Target, the Burkholderiales energy transducer TonB: MASHRFSLALTGSLLATLAFTTAVPAQAQTAQAAAVSSAETPKAYKVDAARHIYRVYADKIFKGKLPPLVHAIVVLEVDLDANGQVRDILMIRVPTHAPDVTATVRKMIQAASPLPAPRRLGGTKFTEVWLVDKSGRFQLDTLTEGQL

Starting nanobody binder (both chains numbered sequentially): DVQLVESGGGSVQAGGSLRLSCAASGKLPDSAIRGWFRQAPGKEREGVAAGMAISSLRYYADSVKGRFTVSLDNAENTVYLQMNSLKPEDTALYYCAADLSLYGLGLDPSHYDYWGQGTQVTVSS

In silico complex, binder last:
Amino acid sequence: MASHRFSLALTGSLLATLAFTTAVPAQAQTAQAAAVSSAETPKAYKVDAARHIYRVYADKIFKGKLPPLVHAIVVLEVDLDANGQVRDILMIRVPTHAPDVTATVRKMIQAASPLPAPRRLGGTKFTEVWLVDKSGRFQLDTLTEGQL
Amino acid sequence: DVQLVESGGGSVQAGGSLRLSCAASGKLPDSAIRGWFRQAPGKEREGVAAGMAISSLRYYADSVKGRFTVSLDNAENTVYLQMNSLKPEDTALYYCAADLSLYGLGLDPSHYDYWGQGTQVTVSS
Repeated sequence: MASHRFSLALTGSLLATLAFTTAVPAQAQTAQAAAVSSAETPKAYKVDAARHIYRVYADKIFKGKLPPLVHAIVVLEVDLDANGQVRDILMIRVPTHAPDVTATVRKMIQAASPLPAPRRLGGTKFTEVWLVDKSGRFQLDTLTEGQL
Repeated sequence: DVQLVESGGGSVQAGGSLRLSCAASGKLPDSAIRGWFRQAPGKEREGVAAGMAISSLRYYADSVKGRFTVSLDNAENTVYLQMNSLKPEDTALYYCAADLSLYGLGLDPSHYDYWGQGTQVTVSS
């Protein structure tokens, strides 16, 4: 029982411990090169901001049309300085049944800072609607593919 | 405190169109979900359509998709239901409703806080 089962454990365990270098994987891929938006209106800037968020979180986008009942909707306003740094996030409406979604969305926006610099607007604000599926994947209303 | 008043109901022949309106007595936030429901005699109230002014998303019951359109005029505090290609099965008392609790965009009547009195739609064959 012990000897032939044990003959494999030493090499496997040591390889697993050497994989501790994987404990270095950066959690945040948010430190991308700062982009500059050429938008001349807050409405046009909102599209650039949404595309940036989609680029940062490409693996979390809900692809295709949303299901008949969207699990959670977060309505918020993002306040930016002229360099695209997030100054504040005002939660306008939050899903009372899913406070974890609200907290996650706040953290995702903060981690996506800086957004593209709103060069032609200076500091700016925009409203966004986060449409969050029960899988945790999302669409932004600005770029939504619609609902079934 | 918020009162919803429907209008635009009436009688039409099958294939006809009607446009319902629902005015709110006070300003609702842009994030309020505005819904349309209906109840036929002897049936339970069922959802028809919903939307919100701050979002481009609209949700429709399968039975009305492609025939009905919900739209919102936030400046007038009004939600509309354009009903085209009407069928006798669409005959019902139509209610508008508002959800300020934001349970998700859908047609579950238990999620709606405010309700109108209803407007009758009758579709003859």

All structures and binding effects here are computed estimates, untested by experiment.

## Round 1: Asparagine at 101

The S101N change in the binder's CDR3 was predicted to help binding, and it became the incumbent. Serine had only grazed the target's R93, while asparagine also brushed V94, P95 and T96, and the binder's L102 gained packing against V94. The longer polar side chain may have settled CDR3 against this target loop.

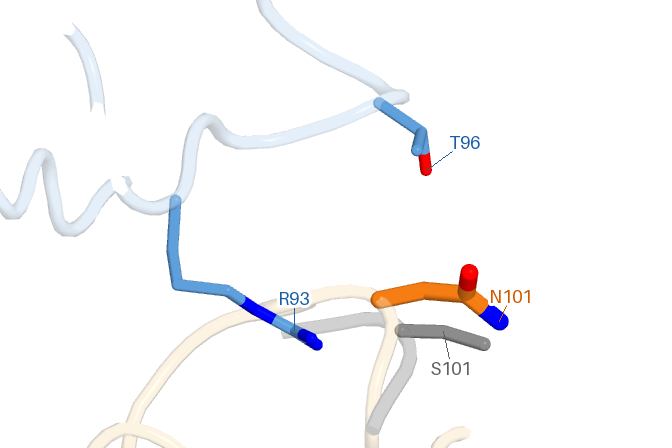
S101N beside target R93 and T96, with the old side chain gray, the new one orange and target residues blue. Dashes in these pictures mark polar contacts in a single prediction; the text counts only contacts that most of the models share.

## Round 2: Positions 31 and 101

For the S31D and N101L variant, predicted affinity declined. In CDR1, D31 replaced serine's hydrogen bond to the target's R93 with a salt bridge but lost the packing against V75. L101 no longer reached the target's V94 or T96, and the binder's L102 lost its V94 contact. The new charge pair apparently did not cover these losses.

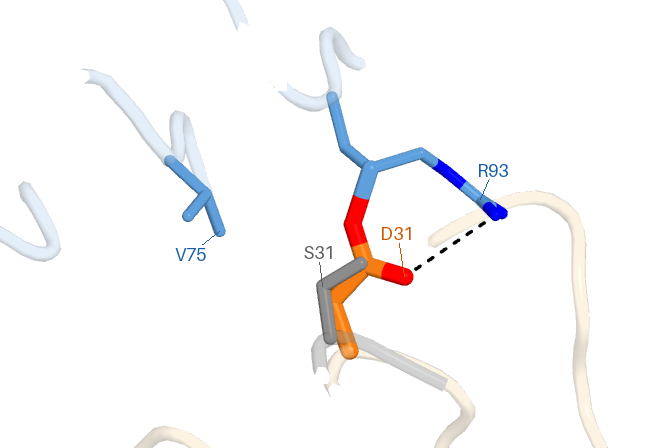
S31D with target V75 and R93.

## Round 3: Positions 55 and 57

With S55N and L57M in CDR2, engagement with the target likely faded. S55 had hydrogen-bonded to the target's D141, and L57 had rested against L131, G146 and Q147. Both substitutions were chemically mild, yet the variant could not be placed reliably, leaving the cause open.

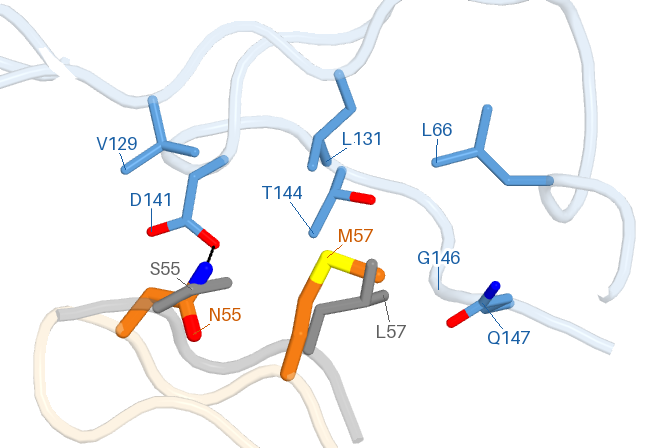
L57M and S55N near target L131, D141, G146 and Q147.

## Round 4: Arginine at 103

Y103R was predicted to make the binder less potent than the incumbent. This CDR3 tyrosine had lain against the target's H97. The variant's position was uncertain, but trading an aromatic ring for a positive charge near the target's R93 may have been unfavorable.

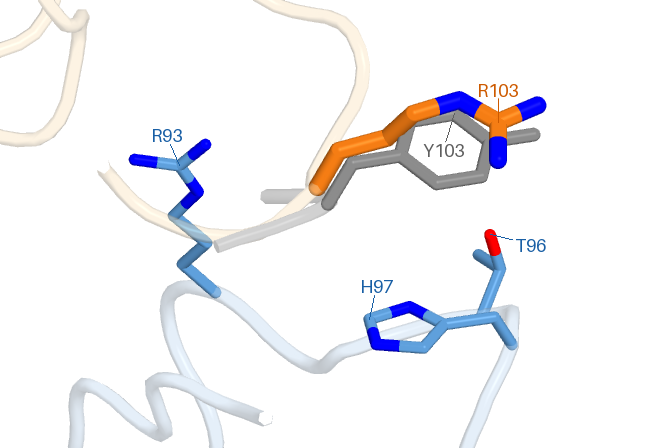
Y103R with target R93, T96 and H97.

## Round 5: Positions 56, 100, 101 and 103

Together, S56I, L100I, N101D and Y103W pushed predicted binding sharply downward. Isoleucine removed the hydroxyl with which S56 had bonded to the target's D141. The other mutations altered three CDR3 residues along the target's R93 to H97 stretch. No dependable complex emerged, and no single mutation could be blamed.

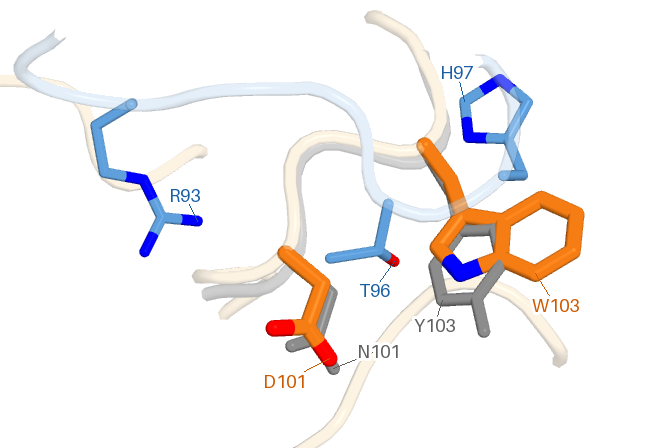
Y103W and N101D with target R93, T96 and H97.

## Round 6: Positions 57 and 100

L57F with L100T was predicted to reduce affinity relative to the incumbent. The binder's L57 had contacted the target's L131, G146 and Q147, and L100 had bonded to R93 through its backbone. Threonine could in principle keep that bond, but the model was too uncertain to show what either replacement did.

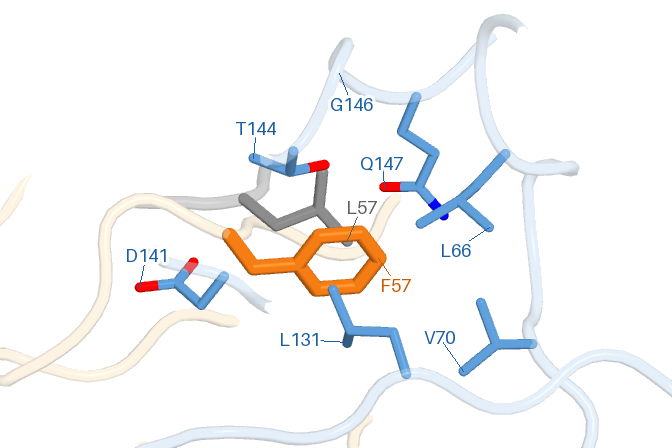
L57F among target L66, V70, L131, G146 and Q147.

## Round 7: Positions 56 and 102

The S56G and L102P changes were predicted to hurt binding badly, and no trustworthy arrangement was found. Glycine removed the side chain that had bonded to the target's D141. Proline replaced a leucine lying against the target's R93 and V94, and its rigid ring and missing amide hydrogen may have distorted CDR3.

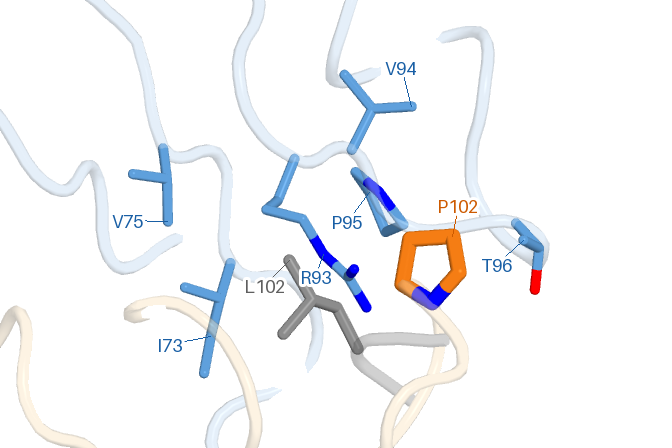
L102P overlaid on the earlier design's pose, near target R93, V94 and P95.

## Round 8: Positions 99 and 102

For the D99Q and L102K variant, computed affinity improved greatly, making it the incumbent. D99 had made no consistent target contact, whereas Q99 hydrogen-bonded to R93. K102 gave up leucine's packing against the target's R93 and V94, and its backbone bonded to H97.

The binder's I33 and the backbone of Y103 also engaged R93. This suggested that CDR3 had reseated with more hydrogen bonds, though the two mutations' contributions could not be separated.

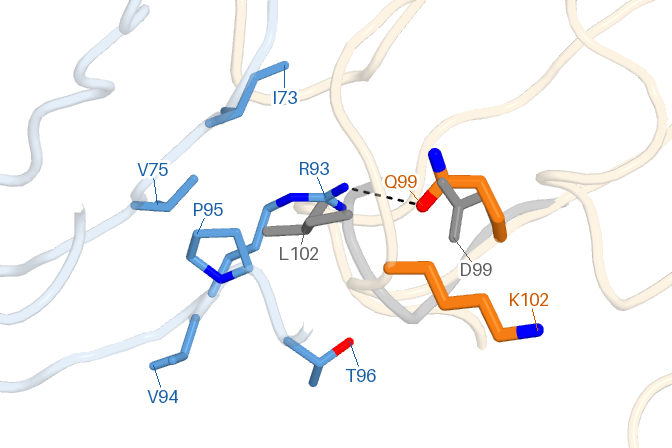
L102K and D99Q near target I73, R93, V94 and T96.

## Round 9: Positions 57 and 99

With L57E and Q99Y, engagement likely faded severely. Glutamate put a negative charge where leucine had met the target's hydrophobic L131, close to the acidic D141. Tyrosine replaced the amide that had bonded to the target's R93. Either could have been costly, but the binder could not be positioned with confidence.

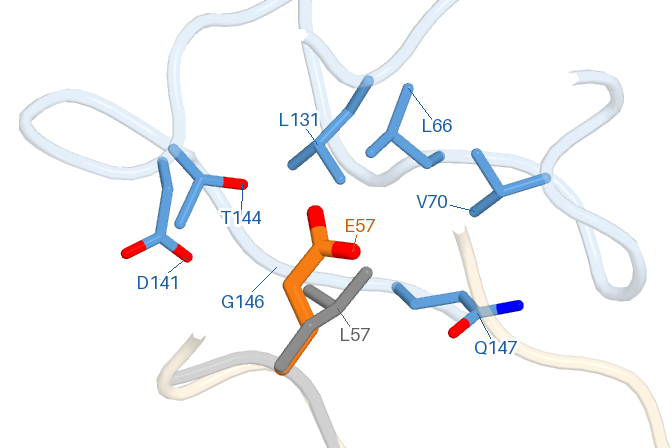
L57E overlaid on the earlier design's pose, near target L131, D141 and Q147.

## Round 10: Positions 55 and 100

S55D with L100P was predicted to leave the binder far less potent, with no well-defined complex. Aspartate would be expected to repel the target's D141, serine's former hydrogen-bond partner. Proline may also have strained the CDR3 backbone where L100 had bonded to the target's R93.

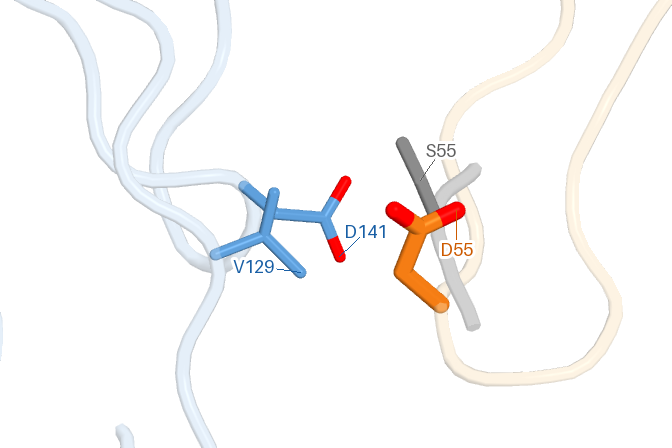
S55D with target V129 and D141.

## Round 11: Phenylalanine at 57

On its own, L57F pushed predicted binding downward. The ring kept leucine's contacts with the target's L131, G146 and Q147 and added L66, V70 and T144. Nearby, the binder's R58 gained a backbone bond to Q147, and Y59 lost its packing on Q147 while gaining L69. However, S56 lost both hydrogen bonds to the target's D141, so fitting the ring seemed to cost CDR2 a polar anchor.

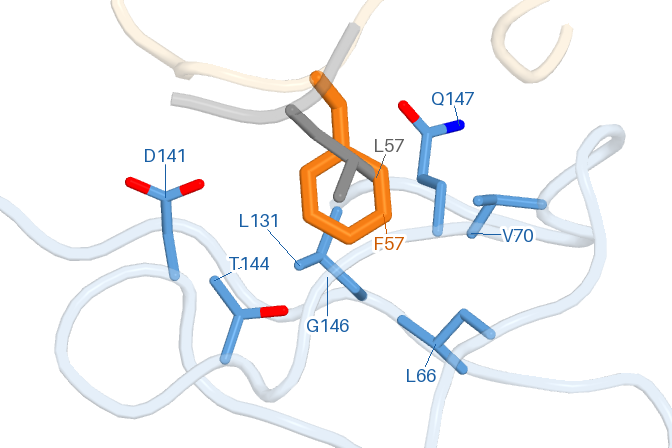
L57F with target L66, V70, L131, D141 and T144.

## Round 12: Lysine at 57

L57K was predicted to reduce affinity greatly compared with the incumbent. The variant had no reliable placement. Leucine had nestled against the target's L131, G146 and Q147, and burying a charged amine in that partly hydrophobic site was probably expensive.

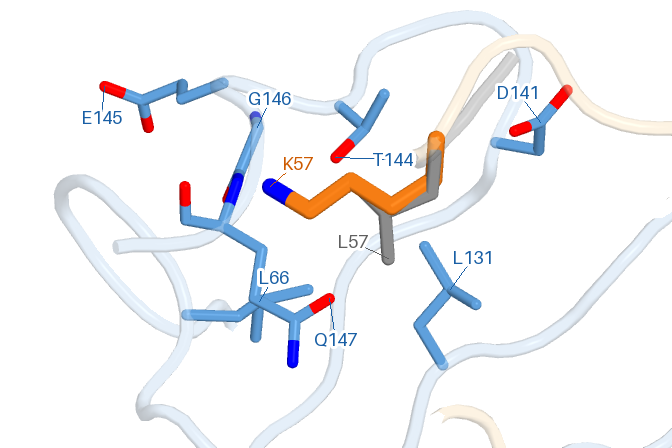
L57K overlaid on the earlier design's pose, near target L66, L131 and D141.

## Round 13: Positions 59 and 104

The Y59W and G104R changes were predicted to hurt binding substantially. In CDR2, Y59 had packed against the target's P68, Q147 and L148, but tryptophan only skimmed the first two. G104 had sat lightly against the target's L69, V70, H71, I73 and H97, while arginine pressed on L69 and H97.

The binder's N101, K102 and Y103 lost their backbone bonds to T96, H97 and R93, respectively. K102 bonded to R93 instead, and Y103 gained contacts with P95 and T96. Bulk at 104 may have displaced CDR3, although Y59W could also have contributed.

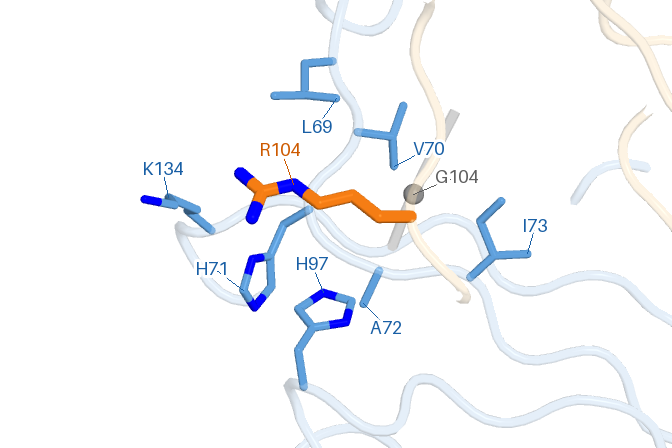
G104R among target L69, V70, H71, I73 and H97.

## Round 14: Histidine at 55

For the S55H variant, predicted affinity fell steeply. Serine had hydrogen-bonded to the target's D141, and the histidine variant gave no credible complex. As with asparagine and aspartate, both tried alongside other mutations, the side chain may have been too large for this spot.

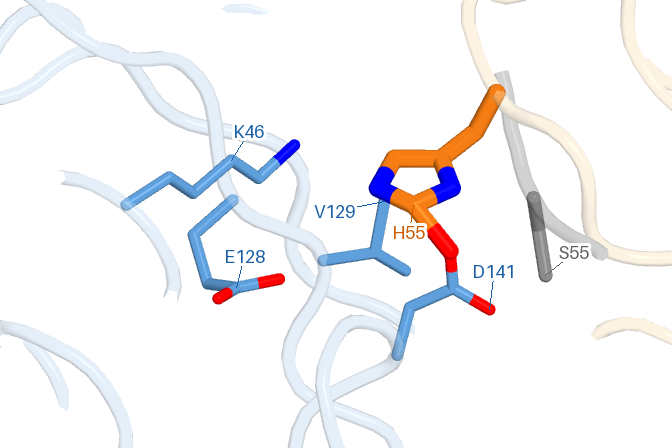
S55H with target E128, V129 and D141.

## Round 15: Positions 55 and 59

With S55G and Y59I, engagement likely intensified, and the variant became the incumbent. G55 lost serine's hydrogen bond and merely brushed the target's V129 and D141, but the binder's L57 now bonded to D141 through its backbone. I59 kept only Q147 of tyrosine's three packing partners.

Elsewhere, the binder's K65 and N101 gained bonds to the backbones of the target's L148 and V94, while L105 lost its bond to Q147. The smaller residues may together have let CDR2 sit more comfortably.

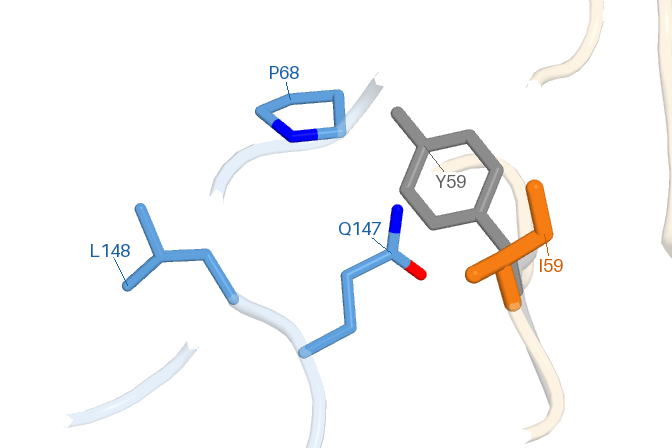
Y59I with target P68, Q147 and L148.

## Round 16: Positions 31, 56, 57 and 58

S31Y, S56T, L57F and R58M together were predicted to make the binder more potent, and all were carried forward. Y31 kept the contacts with the target's R93 and added packing against I92. T56 preserved both bonds to D141. F57 retained leucine's contacts and added L66, V70 and Q147, while M58, like arginine, only grazed Q147.

The binder's I59 shifted from Q147 to P68, K102 gained a backbone-to-backbone bond with H97, and Q99 lost its bond to R93. Unlike in round 11, phenylalanine fitted with the D141 bonds intact. Its altered neighbors may have allowed this, but no mutation could be credited alone.

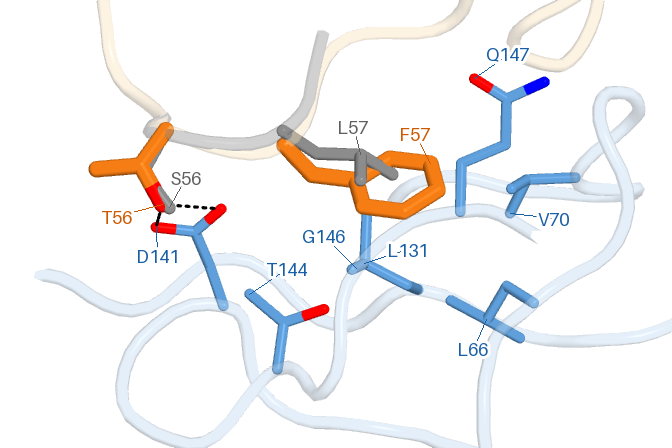
L57F and S56T with target L66, V70, L131 and D141.

## Round 17: Arginine at 57

F57R pushed predicted binding far downward. Arginine kept most of the ring's packing and hydrogen-bonded to the target's T144 and the G146 backbone, but lost V70 and the backbone bond to D141. The binder's Y60 lost its bond to Q147, I59 regained packing there, and L105 moved from the target's I73 to V70. As with glutamate and lysine, charge seemed poorly suited to this site.

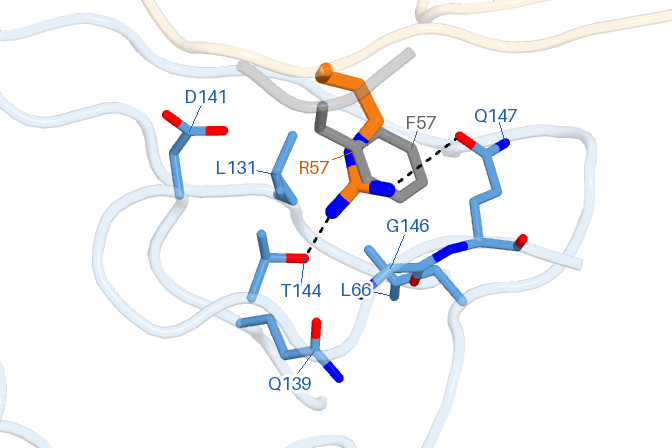
F57R with target L66, L131, D141, T144 and G146.

## What the predictions favor

The best design came from round 16 and was predicted to bind far better than the start. It carried S31Y, S55G, S56T, L57F, R58M, Y59I, D99Q, S101N and L102K.

Final sequence: DVQLVESGGGSVQAGGSLRLSCAASGKLPDYAIRGWFRQAPGKEREGVAAGMAIGTFMIYADSVKGRFTVSLDNAENTVYLQMNSLKPEDTALYYCAAQLNKYGLGLDPSHYDYWGQGTQVTVSS

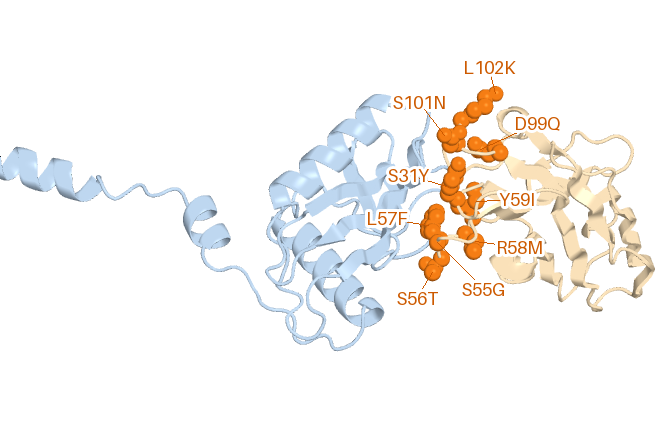
The final complex, with the target pale blue, the binder pale orange and side chains that differ from the start as orange spheres.

The predictions favored a CDR3 held largely by backbone hydrogen bonds. Binder residues 100 and 103 bonded to the target's R93, 101 to T96, 102 to H97, 104 to H71 and 105 to V70. Asparagine at 101, tyrosine at 103 and glycine at 104 suited this arrangement, as did Q99 and K102 as a pair. The binder's Y31 and I33 added packing around R93.

In CDR2, the models favored a very small residue at 55 and serine or threonine at 56 to bond with the target's D141. Position 57 needed a hydrophobic side chain against L131, with phenylalanine favored only in a setting that kept the D141 bonds. The binder's M52 and I54 covered the target's I73, V129, V75 and T127, I59 met P68, and framework residues Y60 and K65 bonded to Q147 and L148.

The predictions argued against charge at 57, larger residues at 55 and arginine at 103. With less certainty, since these came only in combinations, they disfavored losing the hydroxyl at 56, proline at 100 or 102, and bulk at 59 or 104. Added contacts generally did not pay when existing hydrogen bonds to the target's D141 or along CDR3 were sacrificed.